# Substitutions in a nanobody directed at a DUF6922 domain-containing protein

The target is a DUF6922 domain-containing protein from the Microgenomates group.

Target sequence: MAKLPSFLKRYFWDVKFSNLDSKKRSTYIIERLLELGNINALHWVFKKYPQTTIKQIICQSPALSKKTANFWSLILDIPKNQIRCLQPDFQKIHKAIWPY

Starting nanobody, numbered sequentially along the chain: DVQLVESGGGLVQPGGSLRLSCAASGRTSSISDMGWFRQAPGKAREFVVAIFLGLIYNDAVSLEGRFTISRDNAKNTVYLQINSLRPEDTAVYYCASGLSDSGGLIDSPSNVDYWGQGTLVTVSS

Folding the sequences together gives this model.
């Protein structure tokens, strides 16, 4: 089991932290830390995972806030037209596909 | 290997400003963090400020916002702008870098992978 460092525990209040696997739950972990992480957490994310993986998650994630997606678009030089949650009709398409 | 070369130190009057530069060469694509430390005579080397992916981290309380870091990735160079200089800012200023495959923030000397030779800043009393 690929465990997370204990200093990240405060970001994962909604699960049992000891059960998080950094390989099996990578998308969830990356999304949470990109949204909420401090400089230490972000430093860990970018050293733990390939930047290409992080960029792909930013582009495809339905879970990132628009504020967070805009921030990472600037920092990582990701064209905003490649980021799903920043598209003008994102909420309309998302609601139509997942009405619950 | 990475080499770091500082420049821009010198003698300056209280209230003045200086801009320090640190040019990196060698395996620069493997650098993730760059930053600055300083060492006053008879004191331990202390962290000033660093930058990671455009994110700045520093000891804001002790520096009172007088120190600003910037990075030019095309030139592999970081700059330290020091404003409102005081006699207690007199020190040798060292450039520091951390590699992308090493752990930890470079606000601790033990996490620094490469050091520059230092540039002396003297603020007249």
């Amino acid at each position: 089991m690929a465990k997370l460092p204990s200093f990240l525990k405060r970001y994962f209040w909604d699960v049992k932290f000891s059960n998080l696997d950094s390989k099996k739950r990578s998308t969830y972990i990356i999304e949470r830390l990109l949204e909420l992480g401090n400089i230490n957490a972000l430093h860990w994310v970018f050293k733990k995972y390939p930047q290409t993986t992080i960029k792909q998650i930013i582009c495809q994630s339905p879970a990132l806030s628009k504020k967070t997606a805009n921030f990472w678009s600037l920092i990582l030089d990701i064209p905003k037209n490649q980021i799903r949650c920043l598209q003008p009709d994102f909420q309309k398409i998302h609601k139509a596909i997942w009405p619950y | 290997d990475v080499q770091l070369v500082e420049s821009g130190g010198g003698l300056v009057q209280p209230g003045g400003s200086l801009r320090l530069s640190c040019a990196a060469s060698g395996r620069t694509s493997s650098i993730s963090d760059m930053g600055w430390f300083r060492q006053a005579p008879g004191k331990a080397r202390e962290f000033v400020v660093a930058i990671f992916l455009g994110l700045i981290y520093n000891d804001a309380v002790s520096l009172e916002g007088r120190f600003t870091i910037s990075r030019d990735n095309a030139k592999n160079t970081v700059y330290l702008q020091i404003n409102s200089l005081r006699p207690e800012d007199t020190a040798v200023y060292y450039c520091a870098s951390g590699l992308s495959d090493s752990g930890g923030l470079i606000d601790s000397p033990s996490n620094v992978d490469y050091w520059g030779q230092g540039t002396l800043v003297t603020v007249s009393s």

Nothing here is measured: all structures and effects on binding are computational predictions.

## Round 1: S32V and S100Q

The binder's S32 (CDR1) and S100 (CDR3) both graze target K47. Relative to the parent sequence, the best design so far, S32V with S100Q is predicted to disfavor complex formation and is dropped.

Both new side chains rest against K47, and Q100 hydrogen-bonds to the backbone of target Y49. Elsewhere in the binder, F52 reaches target L42, G103 gains a backbone hydrogen bond to K47, and S102 bonds to K47 through its side chain instead of its backbone. L105 loses target I39. These mostly added contacts do not readily explain the decline.

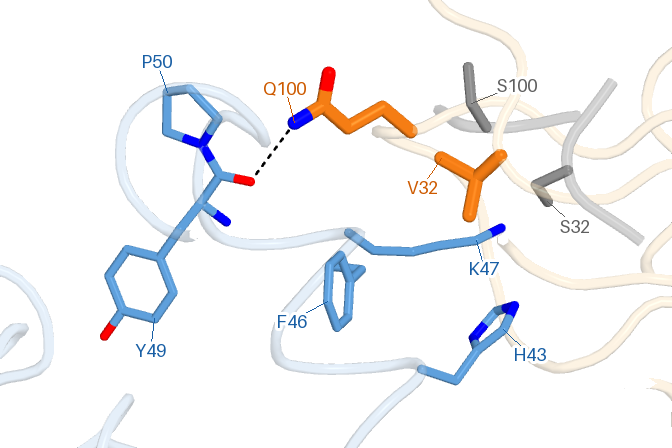
S32V and S100Q near target H43, F46, K47 and Y49, with old side chains gray, new ones orange and target residues blue. These views use one predicted model apiece and draw its polar contacts as dashes; the text counts only contacts that most of the models share.

## Round 2: D33G and L53M

Binder D33 (CDR1) lies against target H43 and hydrogen-bonds to it, while L53 (CDR2) contacts target F46. The double variant ranks far below the parent sequence for predicted binding.

No reliable pose emerges. Glycine removes the hydrogen-bonding carboxylate and methionine replaces a branched side chain with a more flexible one; either could be responsible.

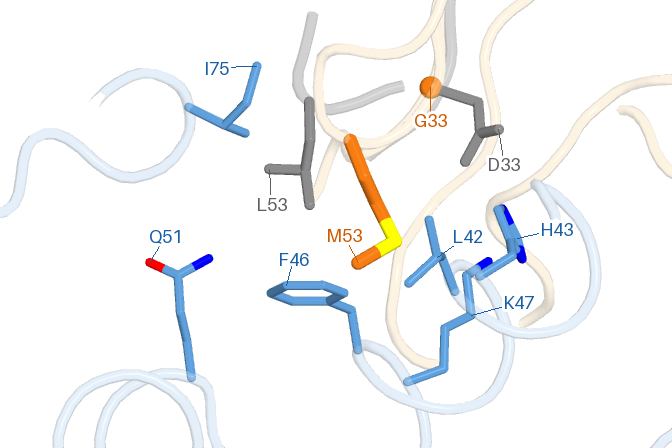
D33G and L53M overlaid on the parent pose, near target H43, F46, K47 and I75.

## Round 3: S110N

S110, in the binder's CDR3, has no persistent contact with the target. S110N is expected to leave the nanobody about as able to bind and is not retained.

Asparagine finds no lasting partner either, consistent with a position outside the interface.

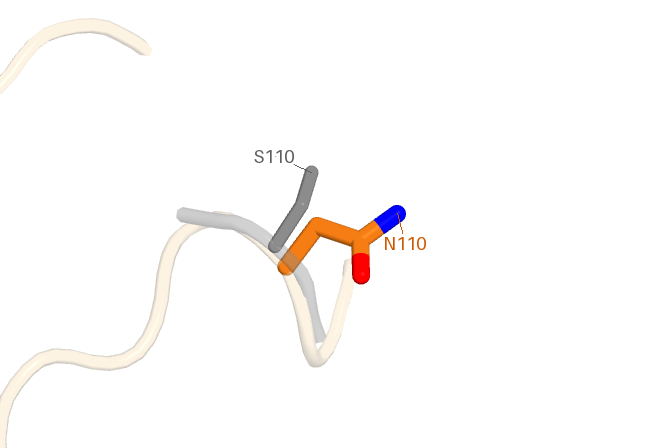
S110N, with no target residue close enough to be drawn.

## Round 4: G104D

Binder G104 (CDR3) only brushes target H43 and K47. Little or no effect on affinity is expected from G104D, and the parent sequence stands.

The aspartate stays marginally in touch with H43 and forms no salt bridge with K47. A complementary charge probably helps little unless it is positioned to pair.

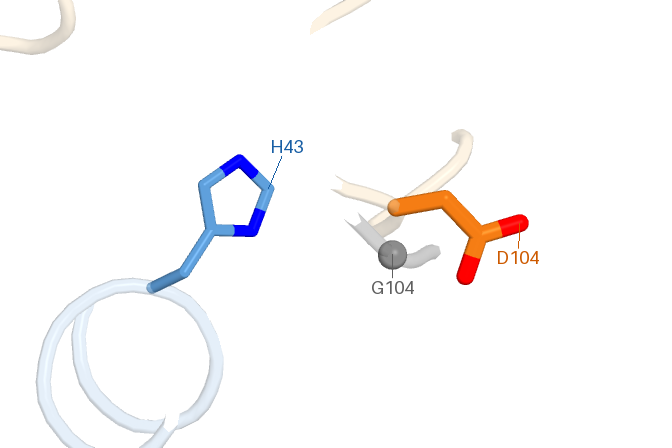
G104D beside target H43.

## Round 5: L55Y and L105V

Binder L55 (CDR2) sits against target I39 and F71, and L105 (CDR3) against target I39, N40 and H43. In the model, L55Y with L105V appears to compromise binding severely.

The variant cannot be placed with confidence. Tyrosine may crowd the hydrophobic surface, or valine may fit poorly at 105, but their effects cannot be separated.

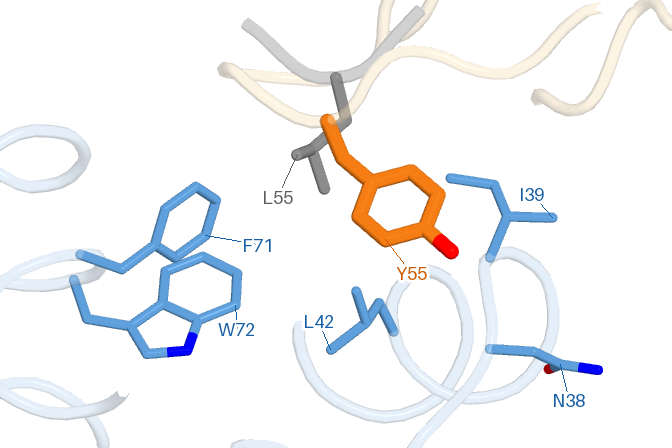
L55Y, one of the two substitutions, near target I39, L42, F71 and W72.

## Round 6: F52N

The ring of binder F52 (CDR2) rests on target H43 and F46. With F52N, the predicted complex is likely much looser than with the parent sequence.

No dependable pose remains. A small polar amide presumably cannot replace the broad face that phenylalanine offers these two helical residues.

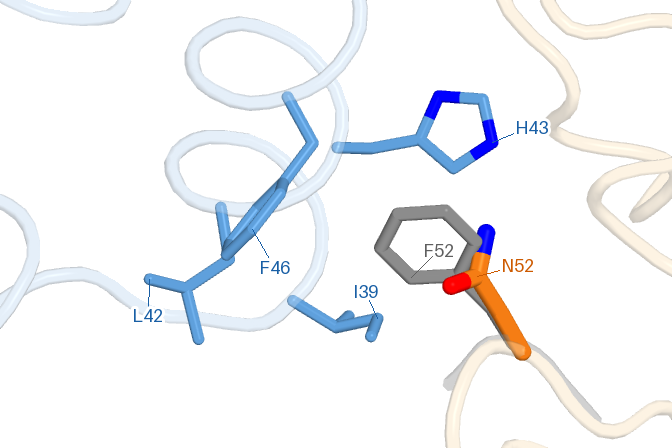
F52N overlaid on the parent pose, near target I39, L42, H43 and F46.

## Round 7: F52L and S102E

Binder F52 contacts target H43 and F46, and the backbone of S102 (CDR3) hydrogen-bonds to target K47. Relative to the parent sequence, F52L with S102E seems to strongly disfavor formation of the modelled complex.

The binding geometry becomes uncertain. Leucine is hydrophobic but lacks the flat ring, which may matter here, although glutamate could also disturb CDR3.

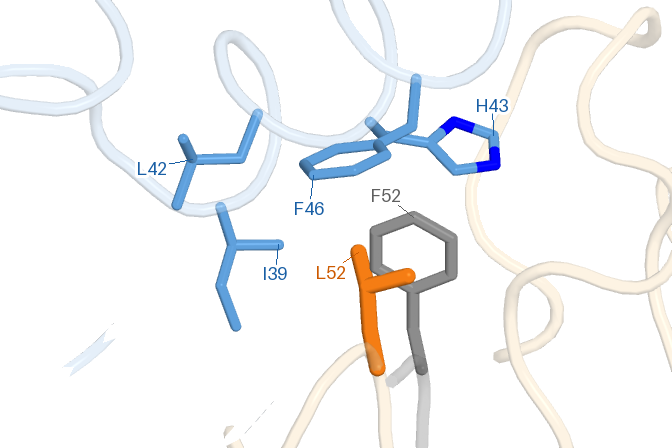
F52L, one of the two substitutions, near target I39, L42, H43 and F46.

## Round 8: D33Y

Binder D33 meets target H43 through both close packing and a hydrogen bond. Benchmarked against the parent sequence, D33Y ranks far lower for predicted binding.

The model settles on no clear pose. This single substitution shows that position 33 is sensitive, probably because tyrosine removes the carboxylate and adds considerable bulk beside H43.

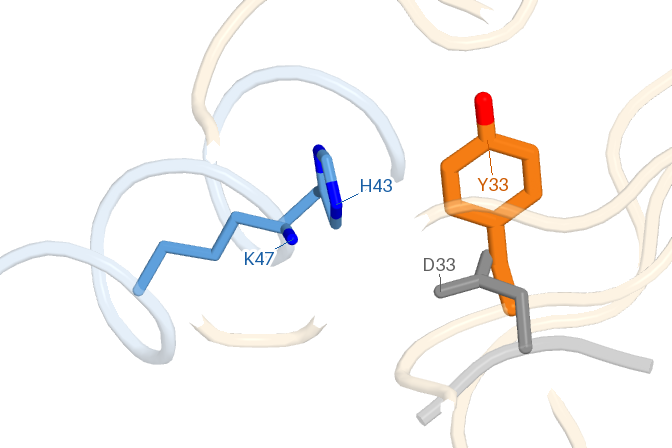
D33Y near target H43 and K47.

## Round 9: L55I and S102Q

Binder L55 touches target I39 and F71, while S102 makes its backbone hydrogen bond to target K47. L55I with S102Q is predicted to leave the nanobody less able to bind.

The pose is too uncertain for contacts to be assigned. Isoleucine shifts the side-chain branch point and glutamine enlarges a loop residue, and neither can be blamed individually.

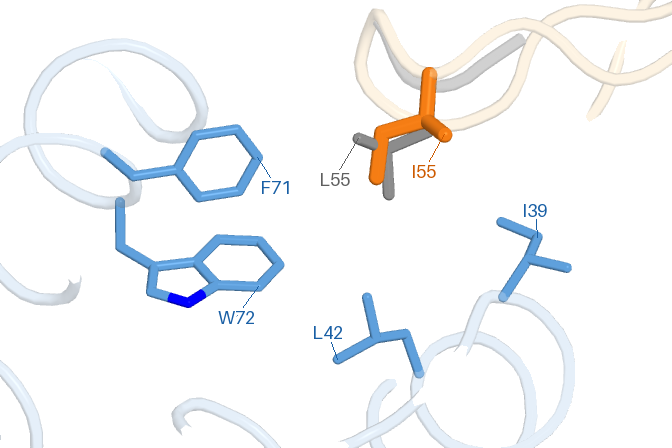
L55I, one of the two substitutions, near target I39, L42, F71 and W72.

## Round 10: F52S

Binder F52 supplies an aromatic contact with target H43 and F46. The predicted effect of F52S on affinity is strongly detrimental.

As with asparagine, no trustworthy pose is found. Serine probably leaves most of the space filled by the ring empty.

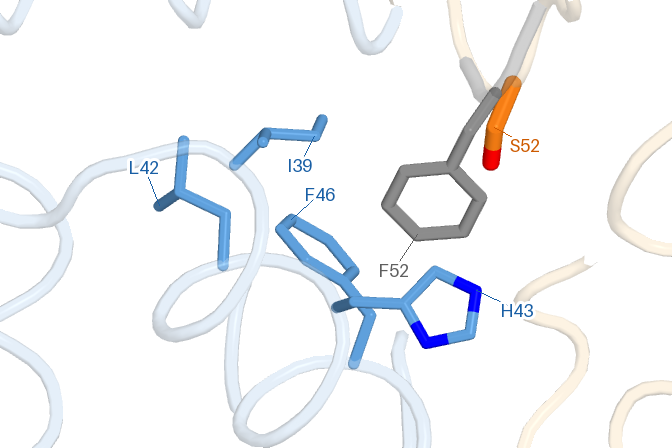
F52S overlaid on the parent pose, near target I39, L42, H43 and F46.

## Round 11: D33Y and F52T

Binder D33 and F52 both contact target H43, and F52 also touches target F46. Computationally, D33Y with F52T appears to compromise binding greatly.

The complex is again poorly defined. Because D33Y alone suffices for a large predicted loss, this round says little about threonine.

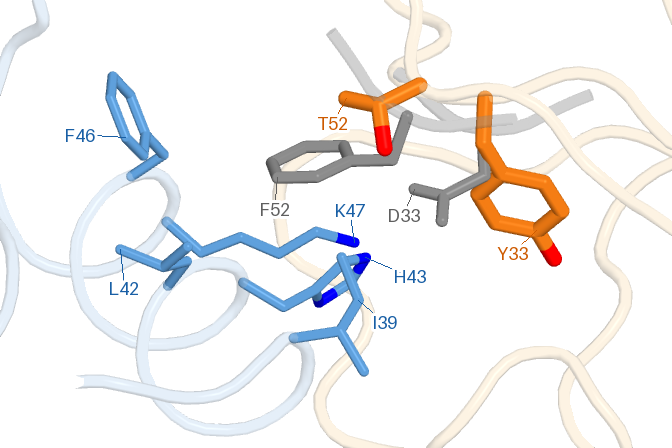
D33Y and F52T overlaid on the parent pose, near target I39, H43, F46 and K47.

## Round 12: L53K and L55G

In the binder's CDR2, L53 lies on target F46 and L55 on target I39 and F71. The modelled complex bearing L53K and L55G is likely far looser than that of the parent sequence.

No credible pose results. Charging one leucine position and emptying the other plausibly strips the loop of hydrophobic contact, though the share of each is unknown.

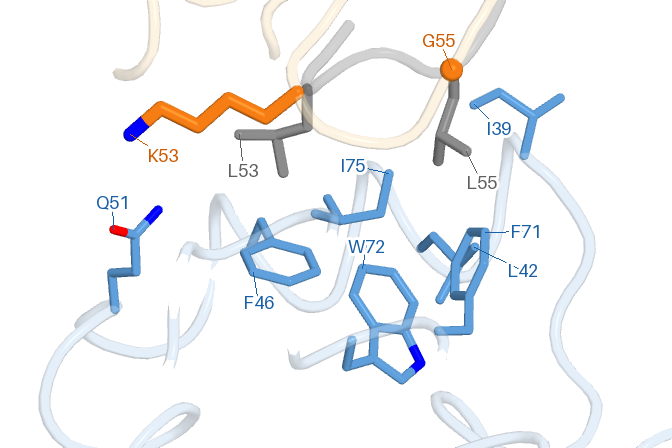
L53K and L55G overlaid on the parent pose, near target I39, F46, F71 and I75.

## Round 13: L53E and G104D

Binder L53 contacts target F46, whereas G104 skims target H43 and K47. Relative to the parent sequence, L53E with G104D is predicted to strongly disfavor complex formation.

The placement is unreliable. Since G104D alone is about neutral, L53E is the likelier cause, perhaps because a carboxylate is costly to bury against F46.

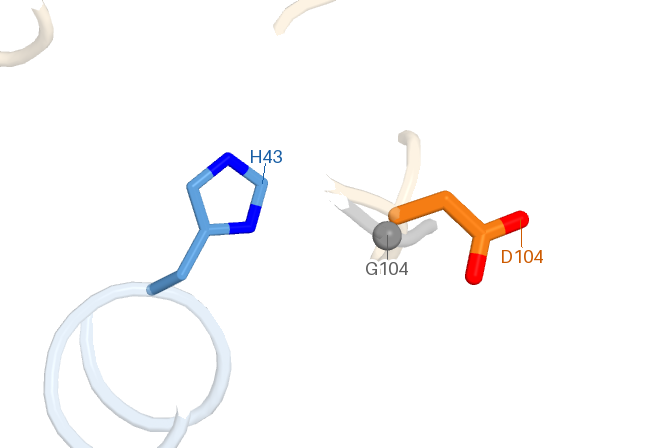
G104D, one of the two substitutions, overlaid on the parent pose beside target H43.

## Round 14: F52W

In the parent sequence, still the starting nanobody, F52 lies against target H43 and F46. The F52W variant ranks higher for predicted binding and becomes the new parent sequence.

Tryptophan keeps both contacts and extends to target I39 and L42, while binder L99 loses its backbone hydrogen bond to target K47. The larger ring system seems to cover enough additional helix surface to outweigh that loss, in keeping with the poor results for smaller residues.

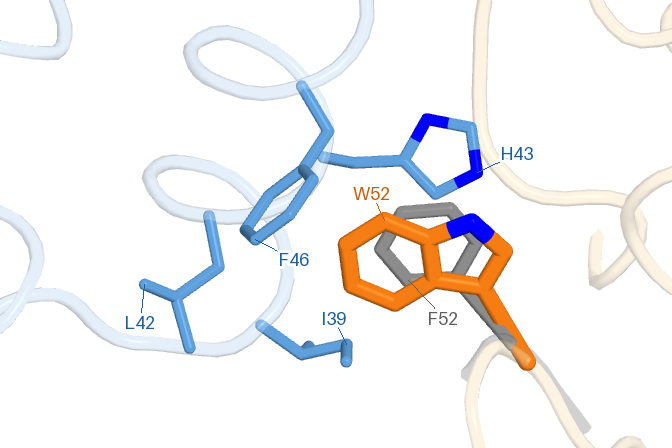
F52W with target I39, L42, H43 and F46.

## Round 15: L105W

With W52 in place, binder L105 contacts target I39 and H43. Adding L105W is predicted to leave the nanobody less able to bind, so leucine stays.

W105 keeps both contacts and hydrogen-bonds to target N40. Binder D33 gains a salt bridge with target K47, S100 bonds backbone to backbone with target K48, and S102 switches its K47 bond from backbone to side chain. However, binder L55 loses target F71. The bulky indole may shift the interface at the expense of CDR2 packing.

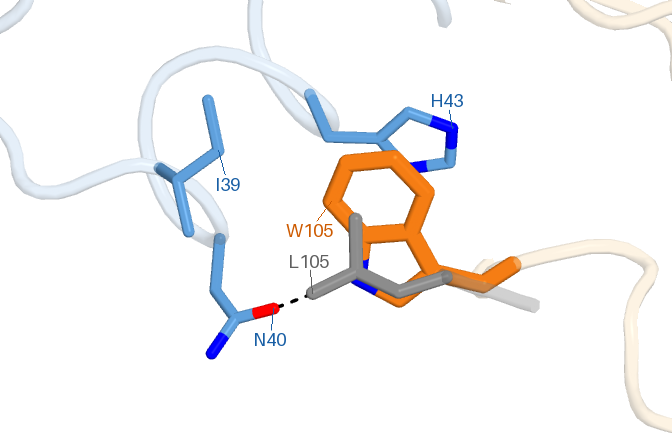
L105W with target I39, N40 and H43.

## Round 16: L105A

Binder L105 still rests on target I39 and H43. The expected effect of L105A on affinity is beneficial, and it joins F52W in the parent sequence.

Alanine touches the same two residues, so the contacts alone do not explain the gain. A methyl group may relieve crowding where W52 also meets I39 and H43, which would fit the decline with W105. The earlier valine variant is no fair comparison, as it also carries L55Y and lacks W52.

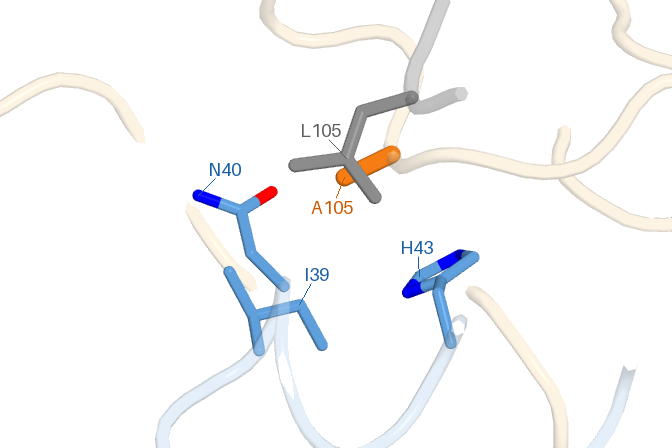
L105A with target I39, N40 and H43.

## Round 17: G103E

Binder G103 (CDR3) makes only glancing contact with target K47. In the model, G103E appears to be roughly neutral and is not kept.

Glutamate remains at the fringe of K47 without forming a salt bridge, perhaps because both charges stay exposed to solvent.

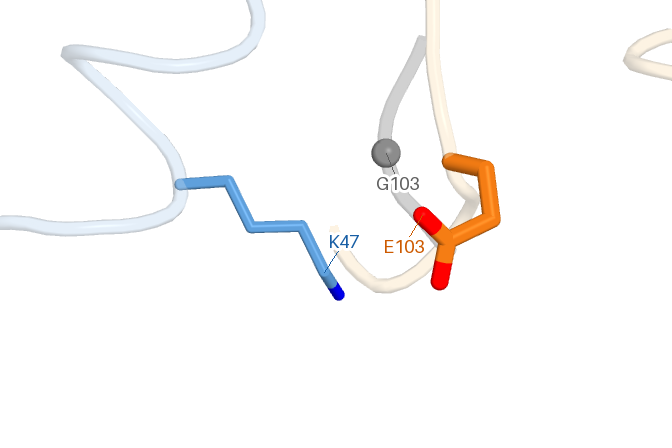
G103E near target K47.

## Round 18: D101R

Binder D101 (CDR3) is likewise only marginally in contact with target K47. The predicted complex bearing D101R is likely little different from that of the parent sequence, which is retained.

Arginine makes the same faint contact. Tolerance of a charge reversal suggests that this side chain contributes little to the interface.

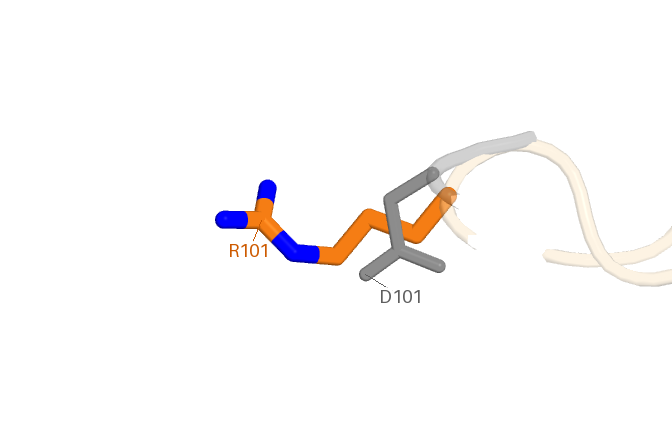
D101R, with no target residue close enough to be drawn.

## Round 19: G54K and L55I

In the binder's CDR2, G54 grazes target I75, and L55 now contacts only target F71. Relative to the parent sequence, G54K with L55I is predicted to favor complex formation, and both are kept.

K54 lies along target I75, hydrogen-bonds to the backbone of L74 and forms a salt bridge with D77 in the adjoining loop. I55 contacts target F71, W72 and I75, and binder L53 also gains I75. Lysine plausibly suits this edge because its aliphatic stem covers nonpolar surface while its amine reaches polar partners. Neither substitution is tested alone, and L55I also occurs in the weaker round 9 variant, so the credit belongs to the pair.

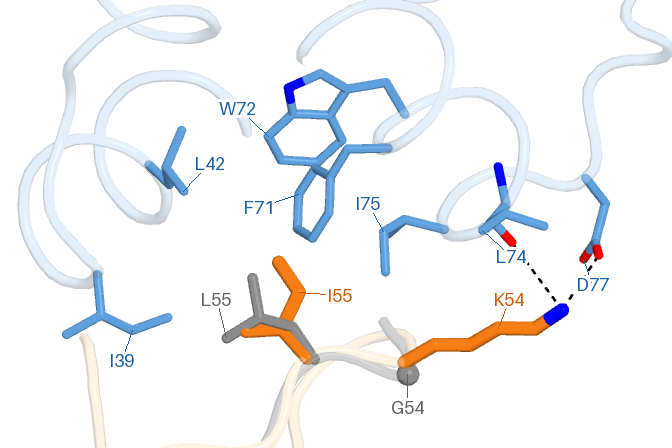
G54K and L55I with target F71, W72, L74, I75 and D77.

## The final design and what the target favors

The best design carries F52W, G54K, L55I and L105A. It ranks far above the starting nanobody for predicted binding, and its interface is modelled with confidence.

Final sequence: DVQLVESGGGLVQPGGSLRLSCAASGRTSSISDMGWFRQAPGKAREFVVAIWLKIIYNDAVSLEGRFTISRDNAKNTVYLQINSLRPEDTAVYYCASGLSDSGGAIDSPSNVDYWGQGTLVTVSS

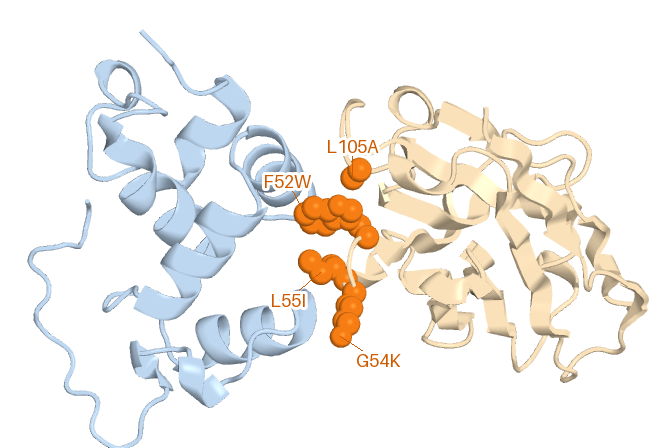
The final complex, with the target pale blue, the binder pale orange and the side chains that differ from the start as orange spheres.

The predictions favor a hydrophobic CDR2 spread across the target's helical surface. Binder position 52 prefers a large aromatic, with tryptophan covering target I39, L42, H43 and F46. Aliphatic residues at 53 and 55 extend the contact over target F46, F71, W72 and I75, while binder Y57 rests on I39. Lysine at 54, paired with I55, reaches the target's L74 backbone and D77.

Outside CDR2, the predictions favor keeping D33 for its hydrogen bond to target H43, and a small alanine at 105, which ends up against target I39. Binder S102 retains its backbone bond to target K47, and neither variant replacing it fares well, though both carry a second change.

The predictions disfavor small polar residues at 52, tyrosine at 33, tryptophan at 105 and probably charge at 53. Charged substitutions at 101, 103 and 104 offer no expected gain, nor does S110N, and extra hydrogen bonds around target K47 do not by themselves signal a better design.